Researcher: The target is a bacterial cupin type-2 domain-containing protein, possibly just one domain of it: MEVIPRNPEAATEILPGVFKTPKVKTDALEVLELEIMPGAALDPHDMPCFVTFFAIEGTGTFTYGDRVVTVPAGDMVRANTGTERFWANRGTTKLRLLVVKSLGEK

The starting nanobody is: EVQLVESGGGLVQPGGSLRLSCAASDYDPDILSEGWYRQAPGKGREFVAAILDTGGTYYADSVKGRFTISRDNSKNTVYLQMNSLRAEDTAVYYCAALVLGRGPTYYWGQGTQVTVSS

Structure prediction before any mutation:
């Protein structure tokens, strides 16, 4: 049994206004937090794995191919590989996401 | 391609004020946001303030109530009014614009120095 604290001091800025905080990494699973400031966006790219995003705080806009959806806190987005996708924070409060990468799942 | 030019930096005493400007050329209608970041010597780049295409604004906690971001669309210029300046506000201030075409792209100015010292 392991309790993994939030640990915001481990956050690193990976893009302007986008911060990543690692939580767990195993051969099967990677879990991290993303914090996206208002007016910031997470750079799009095809990920080699299936990704689950849970909105912890704030409201984000998720672009998936030609679709754009609003994702409030408490909602979850699951995304397969092979489709262009990105998060944007079009609001005025920070967006915090829990990210689960299912390594090996397609 | 958006080009950004900052101006208005300088030396000011604690408690003083400065107004930074960020003029955009080759304006892109897909701009989601424009904003200010700062970098003090030996530290990472830090978010300061943003203004979104909708006019909404957001501020870092360290500057709320002291700094105000605004935009003049007729001049394609974003302003940062900095009041009640403190020594910890000393940094190079960078203007940034985020364009959301088929994915997000950031454009940066060259930076303007703000120094707060007695």
């Amino acid at each position: 049994m392991e309790v993994i604290p939030r640990n915001p001091e481990a956050a690193t800025e990976i893009l302007p206004g986008v911060f990543k905080t690692p939580k767990v990494k195993t051969d099967a699973l990677e879990v991290l937090e993303l914090e996206i400031m208002p007016g910031a966006a997470l750079d799009p790219h095809d990920m080699p794995c299936f990704v689950t995003f849970f909105a912890i705080e704030g409201t984000g806009t998720f672009t998936y191919g030609d679709r754009v959806v609003t994702v409030p806190a408490g909602d979850m987005v699951r995304a397969n590989t092979g489709t262009e996708r990105f998060w944007a924070n079009r609001g005025t409060t920070k967006l915090r996401l829990l990210v689960v990468k299912s390594l090996g799942e397609k | 391609e958006v080009q950004l030019v900052e101006s208005g930096g300088g030396l000011v005493q604690p408690g003083g004020s400065l107004r930074l400007s960020c003029a955009a050329s080759d304006y892109d209608p897909d701009i989601l946001s424009e904003g200010w970041y700062r970098q003090a010597p030996g530290k990472g780049r830090e978010f300061v303030a943003a203004i979104l295409d909708t006019g909404g604004t957001y501020y870092a906690d360290s500057v709320k109530g002291r700094f105000t971001i605004s935009r003049d669309n007729s001049k394609n210029t974003v302003y940062l009014q900095m009041n009640s300046l403190r020594a910890e506000d000393t940094a190079v201030y960078y203007c940034a614009a985020l364009v959301l075409g088929r994915g997000p792209t950031y454009y940066w100015g060259q930076g303007t120095q703000v120094t707060v010292s007695s």

Where does it sit?

Modeller: On a patch of strands and loops that includes the target's Pro16, the stretch from Met37 to Asp43, Phe86 and Arg90. All three nanobody CDR loops and some framework residues take part. Numbering is sequential along each chain, not an antibody scheme. Every structure and every verdict on binding here is computed, not measured.

Researcher: What happens with the binder's Leu98 to Phe and Leu100 to Ile?

Modeller: The pair is predicted to be harmful. In CDR3, Leu98 rests on the target's Ala40 and Ala41, and Leu100 on its Phe86. The candidate has no reliable pose. Extra bulk or altered branching may spoil the fit, but the two changes cannot be separated.

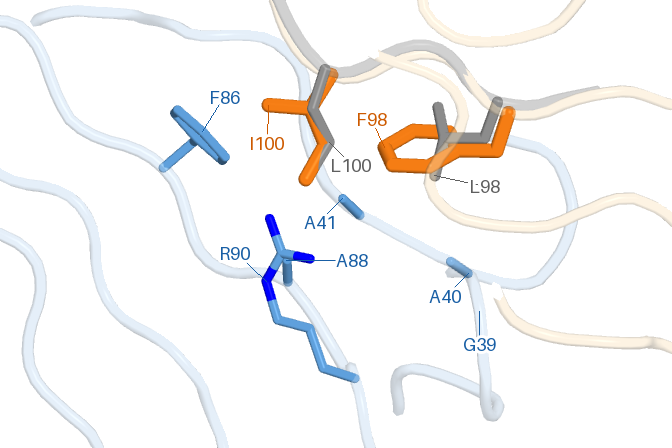
Leu98 to Phe and Leu100 to Ile near the target's Ala40, Ala41 and Phe86, with old side chains gray, new ones orange and target residues blue. In every panel, a dashed line is a polar contact in that particular model; the text goes by what most predictions agree on, which may be fewer bonds.

Researcher: And Leu52 to His, in CDR2?

Modeller: Predicted binding is sharply reduced. Leu52 lies against the target's Pro38, Gly39, Arg90 and Gly91, while the histidine candidate cannot be placed with confidence. A flat, polar ring probably suits this spot less than an aliphatic side chain.

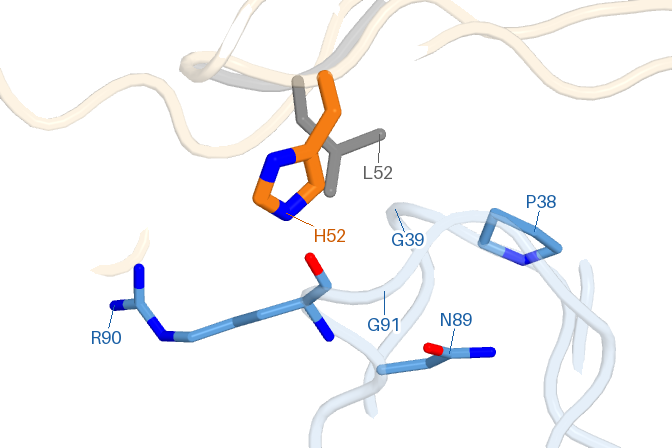
Leu52 to His beside the target's Pro38, Gly39, Arg90 and Gly91.

Researcher: How does Arg102 to Tyr fare?

Modeller: The modelled interface deteriorates. This CDR3 arginine only grazes the target's Pro44, Glu84 and Phe86. Tyrosine just brushes Phe86, and the binder's Leu52 loses contact with the target's Gly91. Such faint contacts explain little, though losing a positive charge near Glu84 may matter.

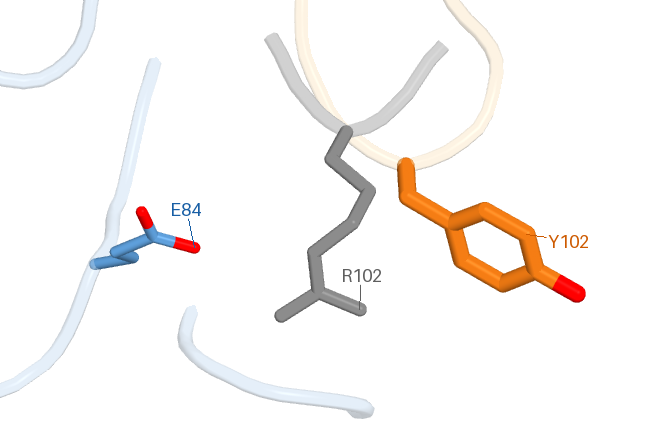
Arg102 to Tyr with the target's Glu84.

Researcher: What about Tyr106 to Ser?

Modeller: That is expected to reduce affinity greatly. Tyr106, in CDR3, covers the target's Pro16 and hydrogen-bonds to the backbone of Pro16 and Ala41. With serine, no dependable pose emerges. It is probably too short to reach across to the proline.

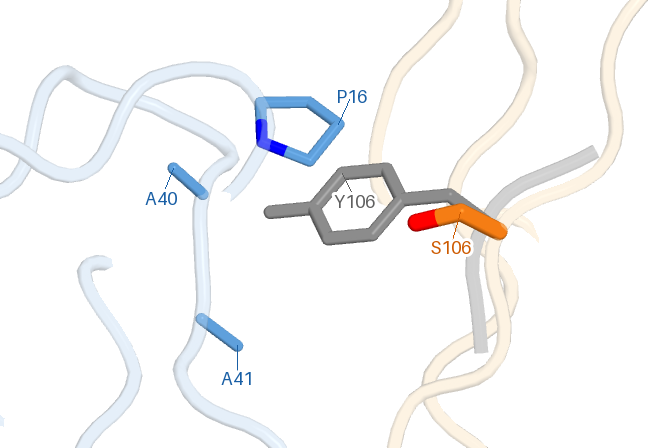
Tyr106 to Ser near the target's Pro16, Ala40 and Ala41.

Researcher: What does Tyr58 to Met do?

Modeller: Predicted binding is essentially unchanged. This CDR2 tyrosine leans on the target's Met37 and Pro38. Methionine keeps only Pro38, and the binder's Leu52 again slips off the target's Gly91. The ring appears dispensable, but the starting nanobody remains the best design so far.

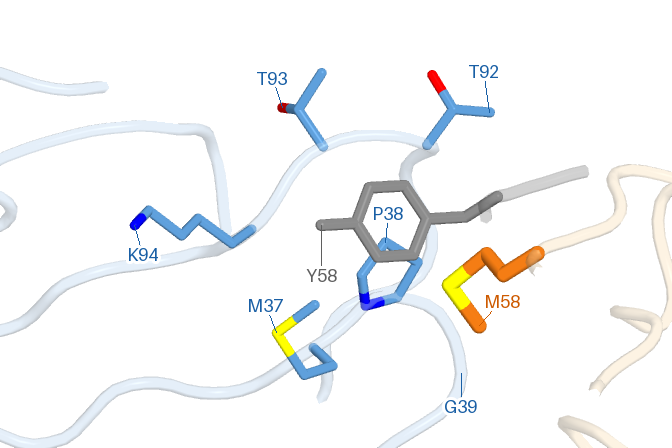
Tyr58 to Met beside the target's Met37 and Pro38.

Researcher: And Pro104 to Leu?

Modeller: It is predicted to be harmful. Pro104, in CDR3, nestles against the target's Ala41, Asp43, Pro44 and Phe86. Leucine keeps Ala41 and Asp43 and adds Leu42, but gives up Pro44 and Phe86. The binder's Leu98 also loses the target's Ala41. Proline's rigid ring may hold the loop in a shape that fits.

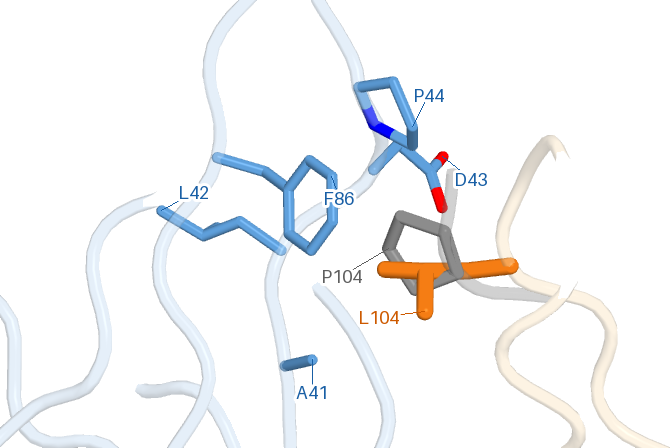
Pro104 to Leu among the target's Ala41, Leu42, Asp43, Pro44 and Phe86.

Researcher: What of Asp30 to Ser with Leu32 to Phe, in CDR1?

Modeller: The combination is predicted to be harmless, and is not kept. Neither residue at binder position 30 makes lasting contact. Phe32 retains leucine's contacts with the target's Gly39 and Arg90 and adds Ala88, while the binder's Leu52 loses the target's Gly91. There seems to be room for a ring, without any net benefit.

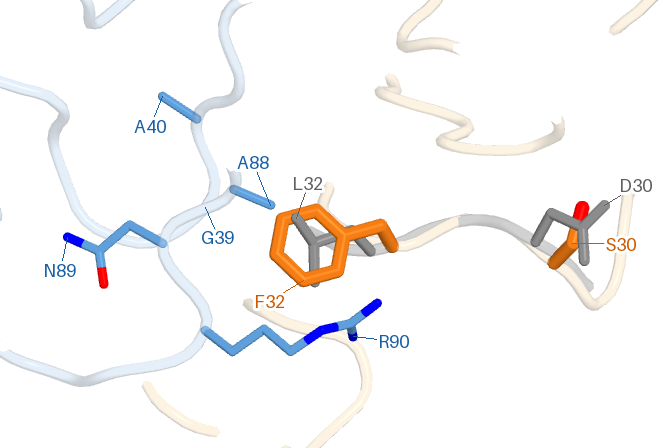
Leu32 to Phe and Asp30 to Ser, with the target's Gly39, Ala88 and Arg90.

Researcher: How about Leu52 to Ile with Tyr106 to Ile?

Modeller: The modelled interface improves, making this the best design so far. Ile52 keeps the target's Pro38 and Arg90 but lets go of Gly39 and Gly91. Ile106 still covers the target's Pro16, without tyrosine's hydrogen bonds. These thinner contacts do not explain the gain, and neither change can take the credit alone. Set beside serine, though, isoleucine suggests that position 106 needs nonpolar bulk more than hydrogen bonding.

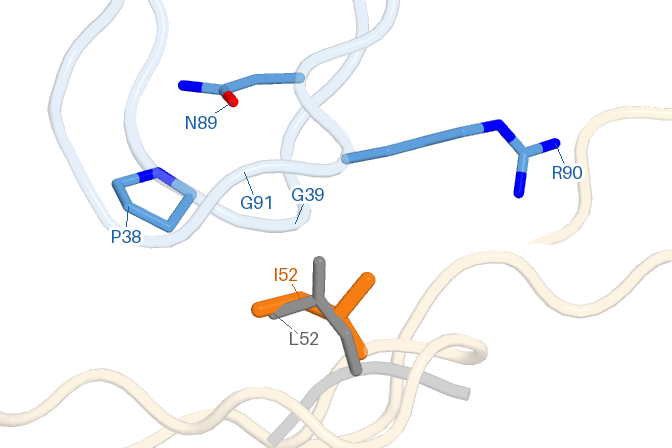
Leu52 to Ile beside the target's Pro38, Gly39, Arg90 and Gly91.

Researcher: With both isoleucines in place, what does Glu34 to Met do?

Modeller: It is expected to enhance affinity, so Met34 joins the best design so far. Neither side chain at this CDR1 position touches the target consistently, so the contacts offer no explanation. An indirect effect on the nanobody's own packing is possible.

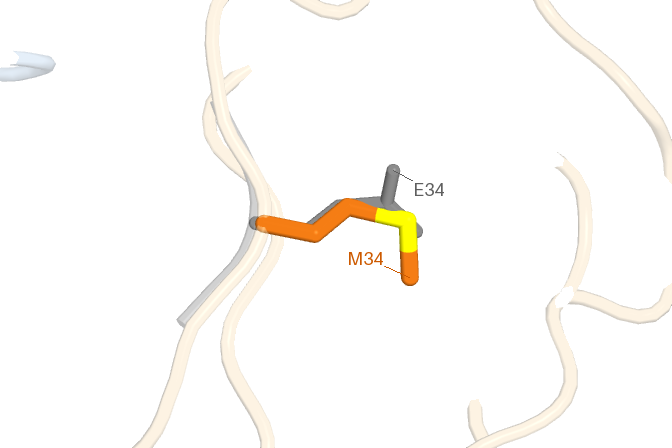
Glu34 to Met, with no target residue close enough to be drawn.

Researcher: And Leu100 to Asp with Arg102 to Asn?

Modeller: Predicted binding is greatly reduced. Leu100 now rests on the target's Phe86 and Ala88, and Arg102 skims its Glu84 and Phe86. The candidate has no trustworthy pose. A carboxylate on a nonpolar patch could be costly, as could removing a positive charge near Glu84.

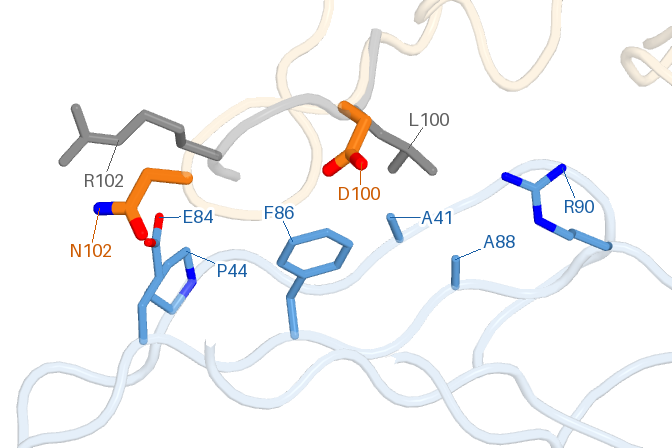
Leu100 to Asp and Arg102 to Asn, laid onto the earlier design's pose, near the target's Glu84, Phe86 and Ala88.

Researcher: What happens with Asp30 to Asn?

Modeller: Predicted binding stays about the same, and the change is set aside. Neither residue holds a steady contact with the target. Elsewhere, the binder's Arg102 settles against the target's Glu84, to no evident advantage.

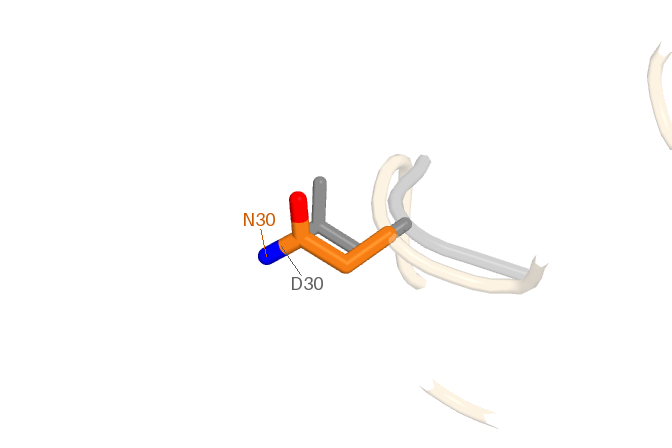
Asp30 to Asn, with no target residue near enough to be shown.

Researcher: What about Leu100 to Phe with Gly103 to Val?

Modeller: The modelled interface deteriorates badly. Leu100 sits on the target's Phe86 and Ala88, with Gly103 just grazing Phe86, and the candidate's placement is uncertain. Either larger side chain might crowd that ring, or the loop may need a backbone shape that glycine allows.

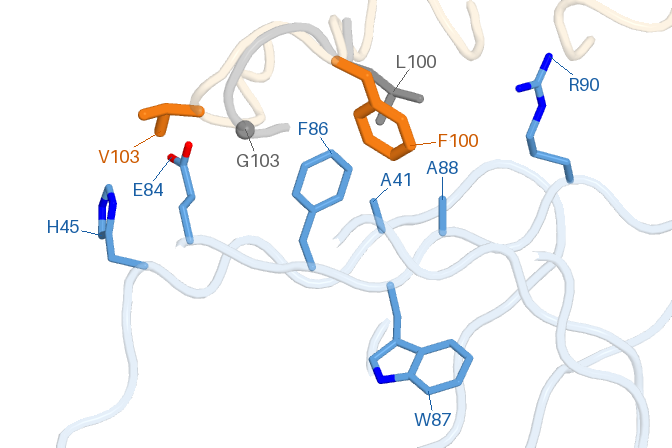
Leu100 to Phe and Gly103 to Val near the target's Glu84, Phe86 and Ala88.

Researcher: And Asp53 to Lys with Gly103 to Ala?

Modeller: Together they are predicted to be very harmful. In the best design so far, Asp53 of CDR2 forms a salt bridge with the target's Arg90, and Gly103 lies at the edge of its Phe86. No convincing pose remains. Lysine would turn attraction into repulsion, but losing the glycine could also be responsible.

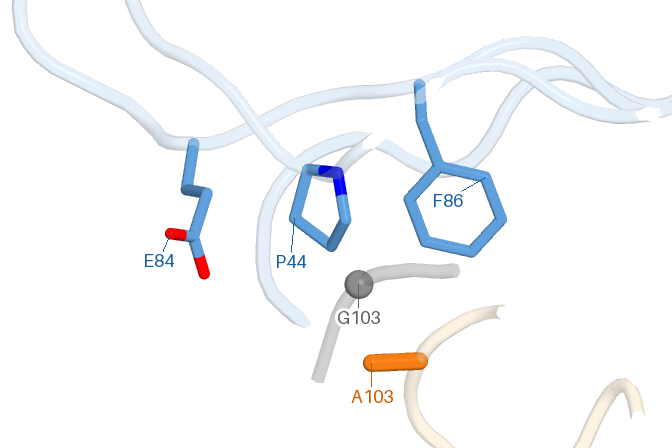
Gly103 to Ala near the target's Pro44, Glu84 and Phe86.

Researcher: How do Ile52 to Tyr and Leu98 to Gln fare?

Modeller: They are expected to reduce affinity severely. Ile52 meets the target's Pro38 and Arg90, and Leu98 its Ala40 and Ala41, whereas the candidate finds no settled pose. Tyrosine may fit poorly, as histidine seemed to, and glutamine brings a polar amide to small nonpolar residues. Either could be to blame.

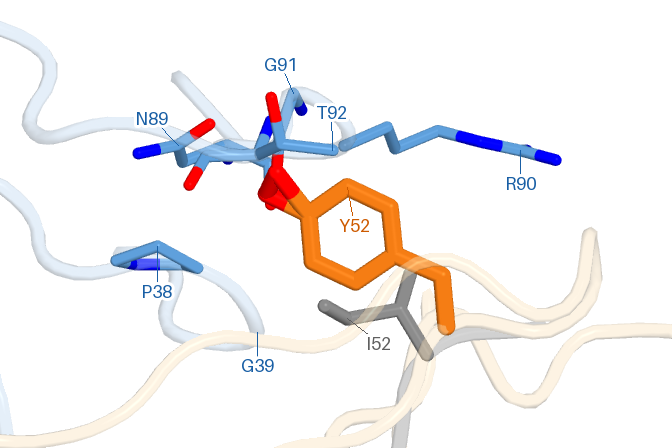
Ile52 to Tyr beside the target's Pro38, Gly39 and Arg90.

Researcher: What about Asp30 to Asn with Leu98 to Val?

Modeller: This pair is predicted to be helpful and becomes the best design so far. Asn30 still has no steady contact. Where leucine pressed on the target's Ala40 and Ala41, Val98 only brushes Gly39 and Ala41. The binder's Leu32 gains the target's Ala40, Arg102 gains Glu84, and Leu100 loses Ala88. Since Asn30 alone made no difference, valine is the likelier cause, perhaps by letting neighbouring residues settle.

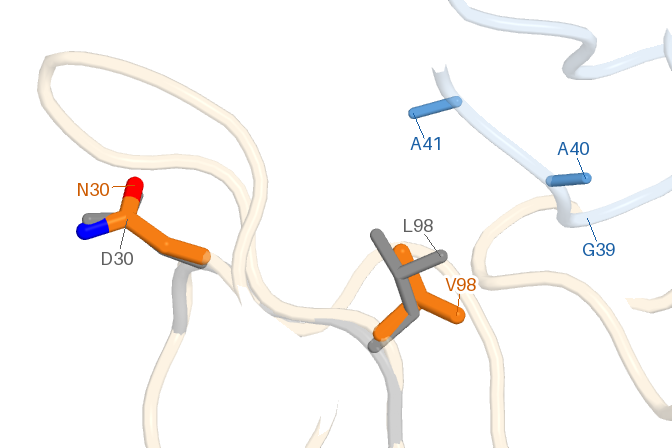
Leu98 to Val and Asp30 to Asn, with the target's Gly39, Ala40 and Ala41.

Researcher: And Ser33 to Asn with Asp53 to Gly?

Modeller: Predicted binding is much reduced. Ser33, in CDR1, sits against the target's Gly39 and hydrogen-bonds to its backbone, while Asp53 pairs with the target's Arg90. The candidate cannot be positioned reliably. Glycine removes the charge pair and asparagine may be too large for serine's place, but their shares are unknown.

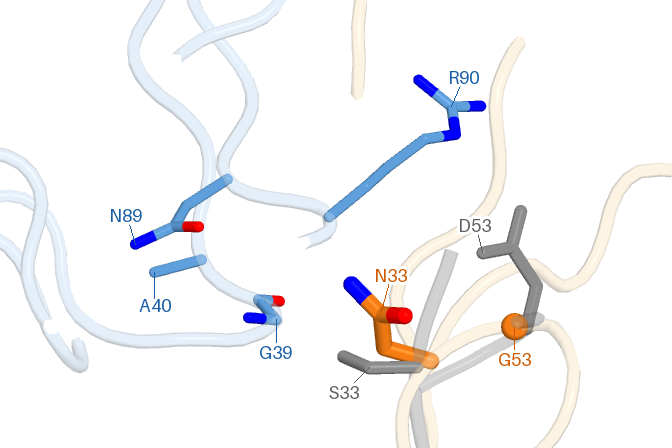
Ser33 to Asn and Asp53 to Gly, laid onto the earlier design's pose, near the target's Gly39 and Arg90.

Researcher: What do Tyr58 to Arg and Arg102 to Lys do?

Modeller: The modelled interface is no better or worse, so neither is kept. Arg58 preserves tyrosine's contacts with the target's Met37 and Pro38 and adds a hydrogen bond to the Pro38 backbone. Lys102 still touches the target's Glu84 but lacks arginine's salt bridge, and the binder's Ile52 picks up the target's Gly39. Gains and losses may cancel.

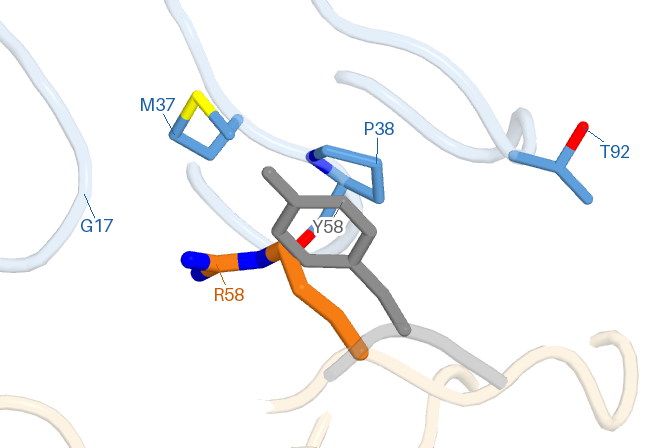
Tyr58 to Arg beside the target's Met37 and Pro38.

Researcher: Which design is best overall?

Modeller: The one carrying Asp30 to Asn, Glu34 to Met, Leu52 to Ile, Leu98 to Val and Tyr106 to Ile. Its predicted binding is greatly improved over the start, and its modelled interface is confident. Its sequence is: EVQLVESGGGLVQPGGSLRLSCAASDYDPNILSMGWYRQAPGKGREFVAAIIDTGGTYYADSVKGRFTISRDNSKNTVYLQMNSLRAEDTAVYYCAAVVLGRGPTIYWGQGTQVTVSS

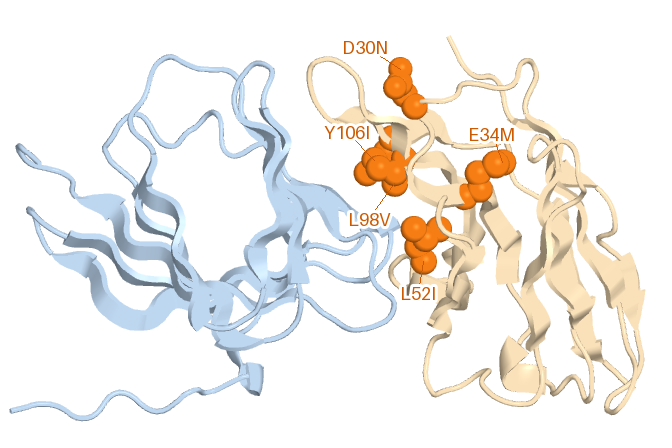
The whole final complex, with the target pale blue, the binder pale orange and side chains that differ from the start as orange spheres.

Researcher: So what does this target want from a binder?

Modeller: The predictions favor compact nonpolar side chains edged by polar contacts. The target's Pro16 is covered by the binder's Tyr37, Ile106 and Trp108, its Pro38 by Ile52 and Tyr58, and its Phe86 by Leu100 and Pro104. The binder's Leu32 and Ser33 meet the target's Gly39, with the serine bonding to backbone. Asp53 pairs with the target's Arg90, whose backbone bonds to the binder's Thr54, and Arg102 pairs with the target's Glu84.

On the binder, they favor an aliphatic residue at 52, a small nonpolar one at 98, nonpolar bulk at 106, proline at 104, a positive charge at 102 and methionine over glutamate at 34. Positions 30, 32 and 58 look tolerant. They argue against histidine at 52, tyrosine at 102, leucine at 104 and serine at 106. Replacing Ser33, Asp53, Leu100 or Gly103 also looks risky, though that evidence comes only from paired changes.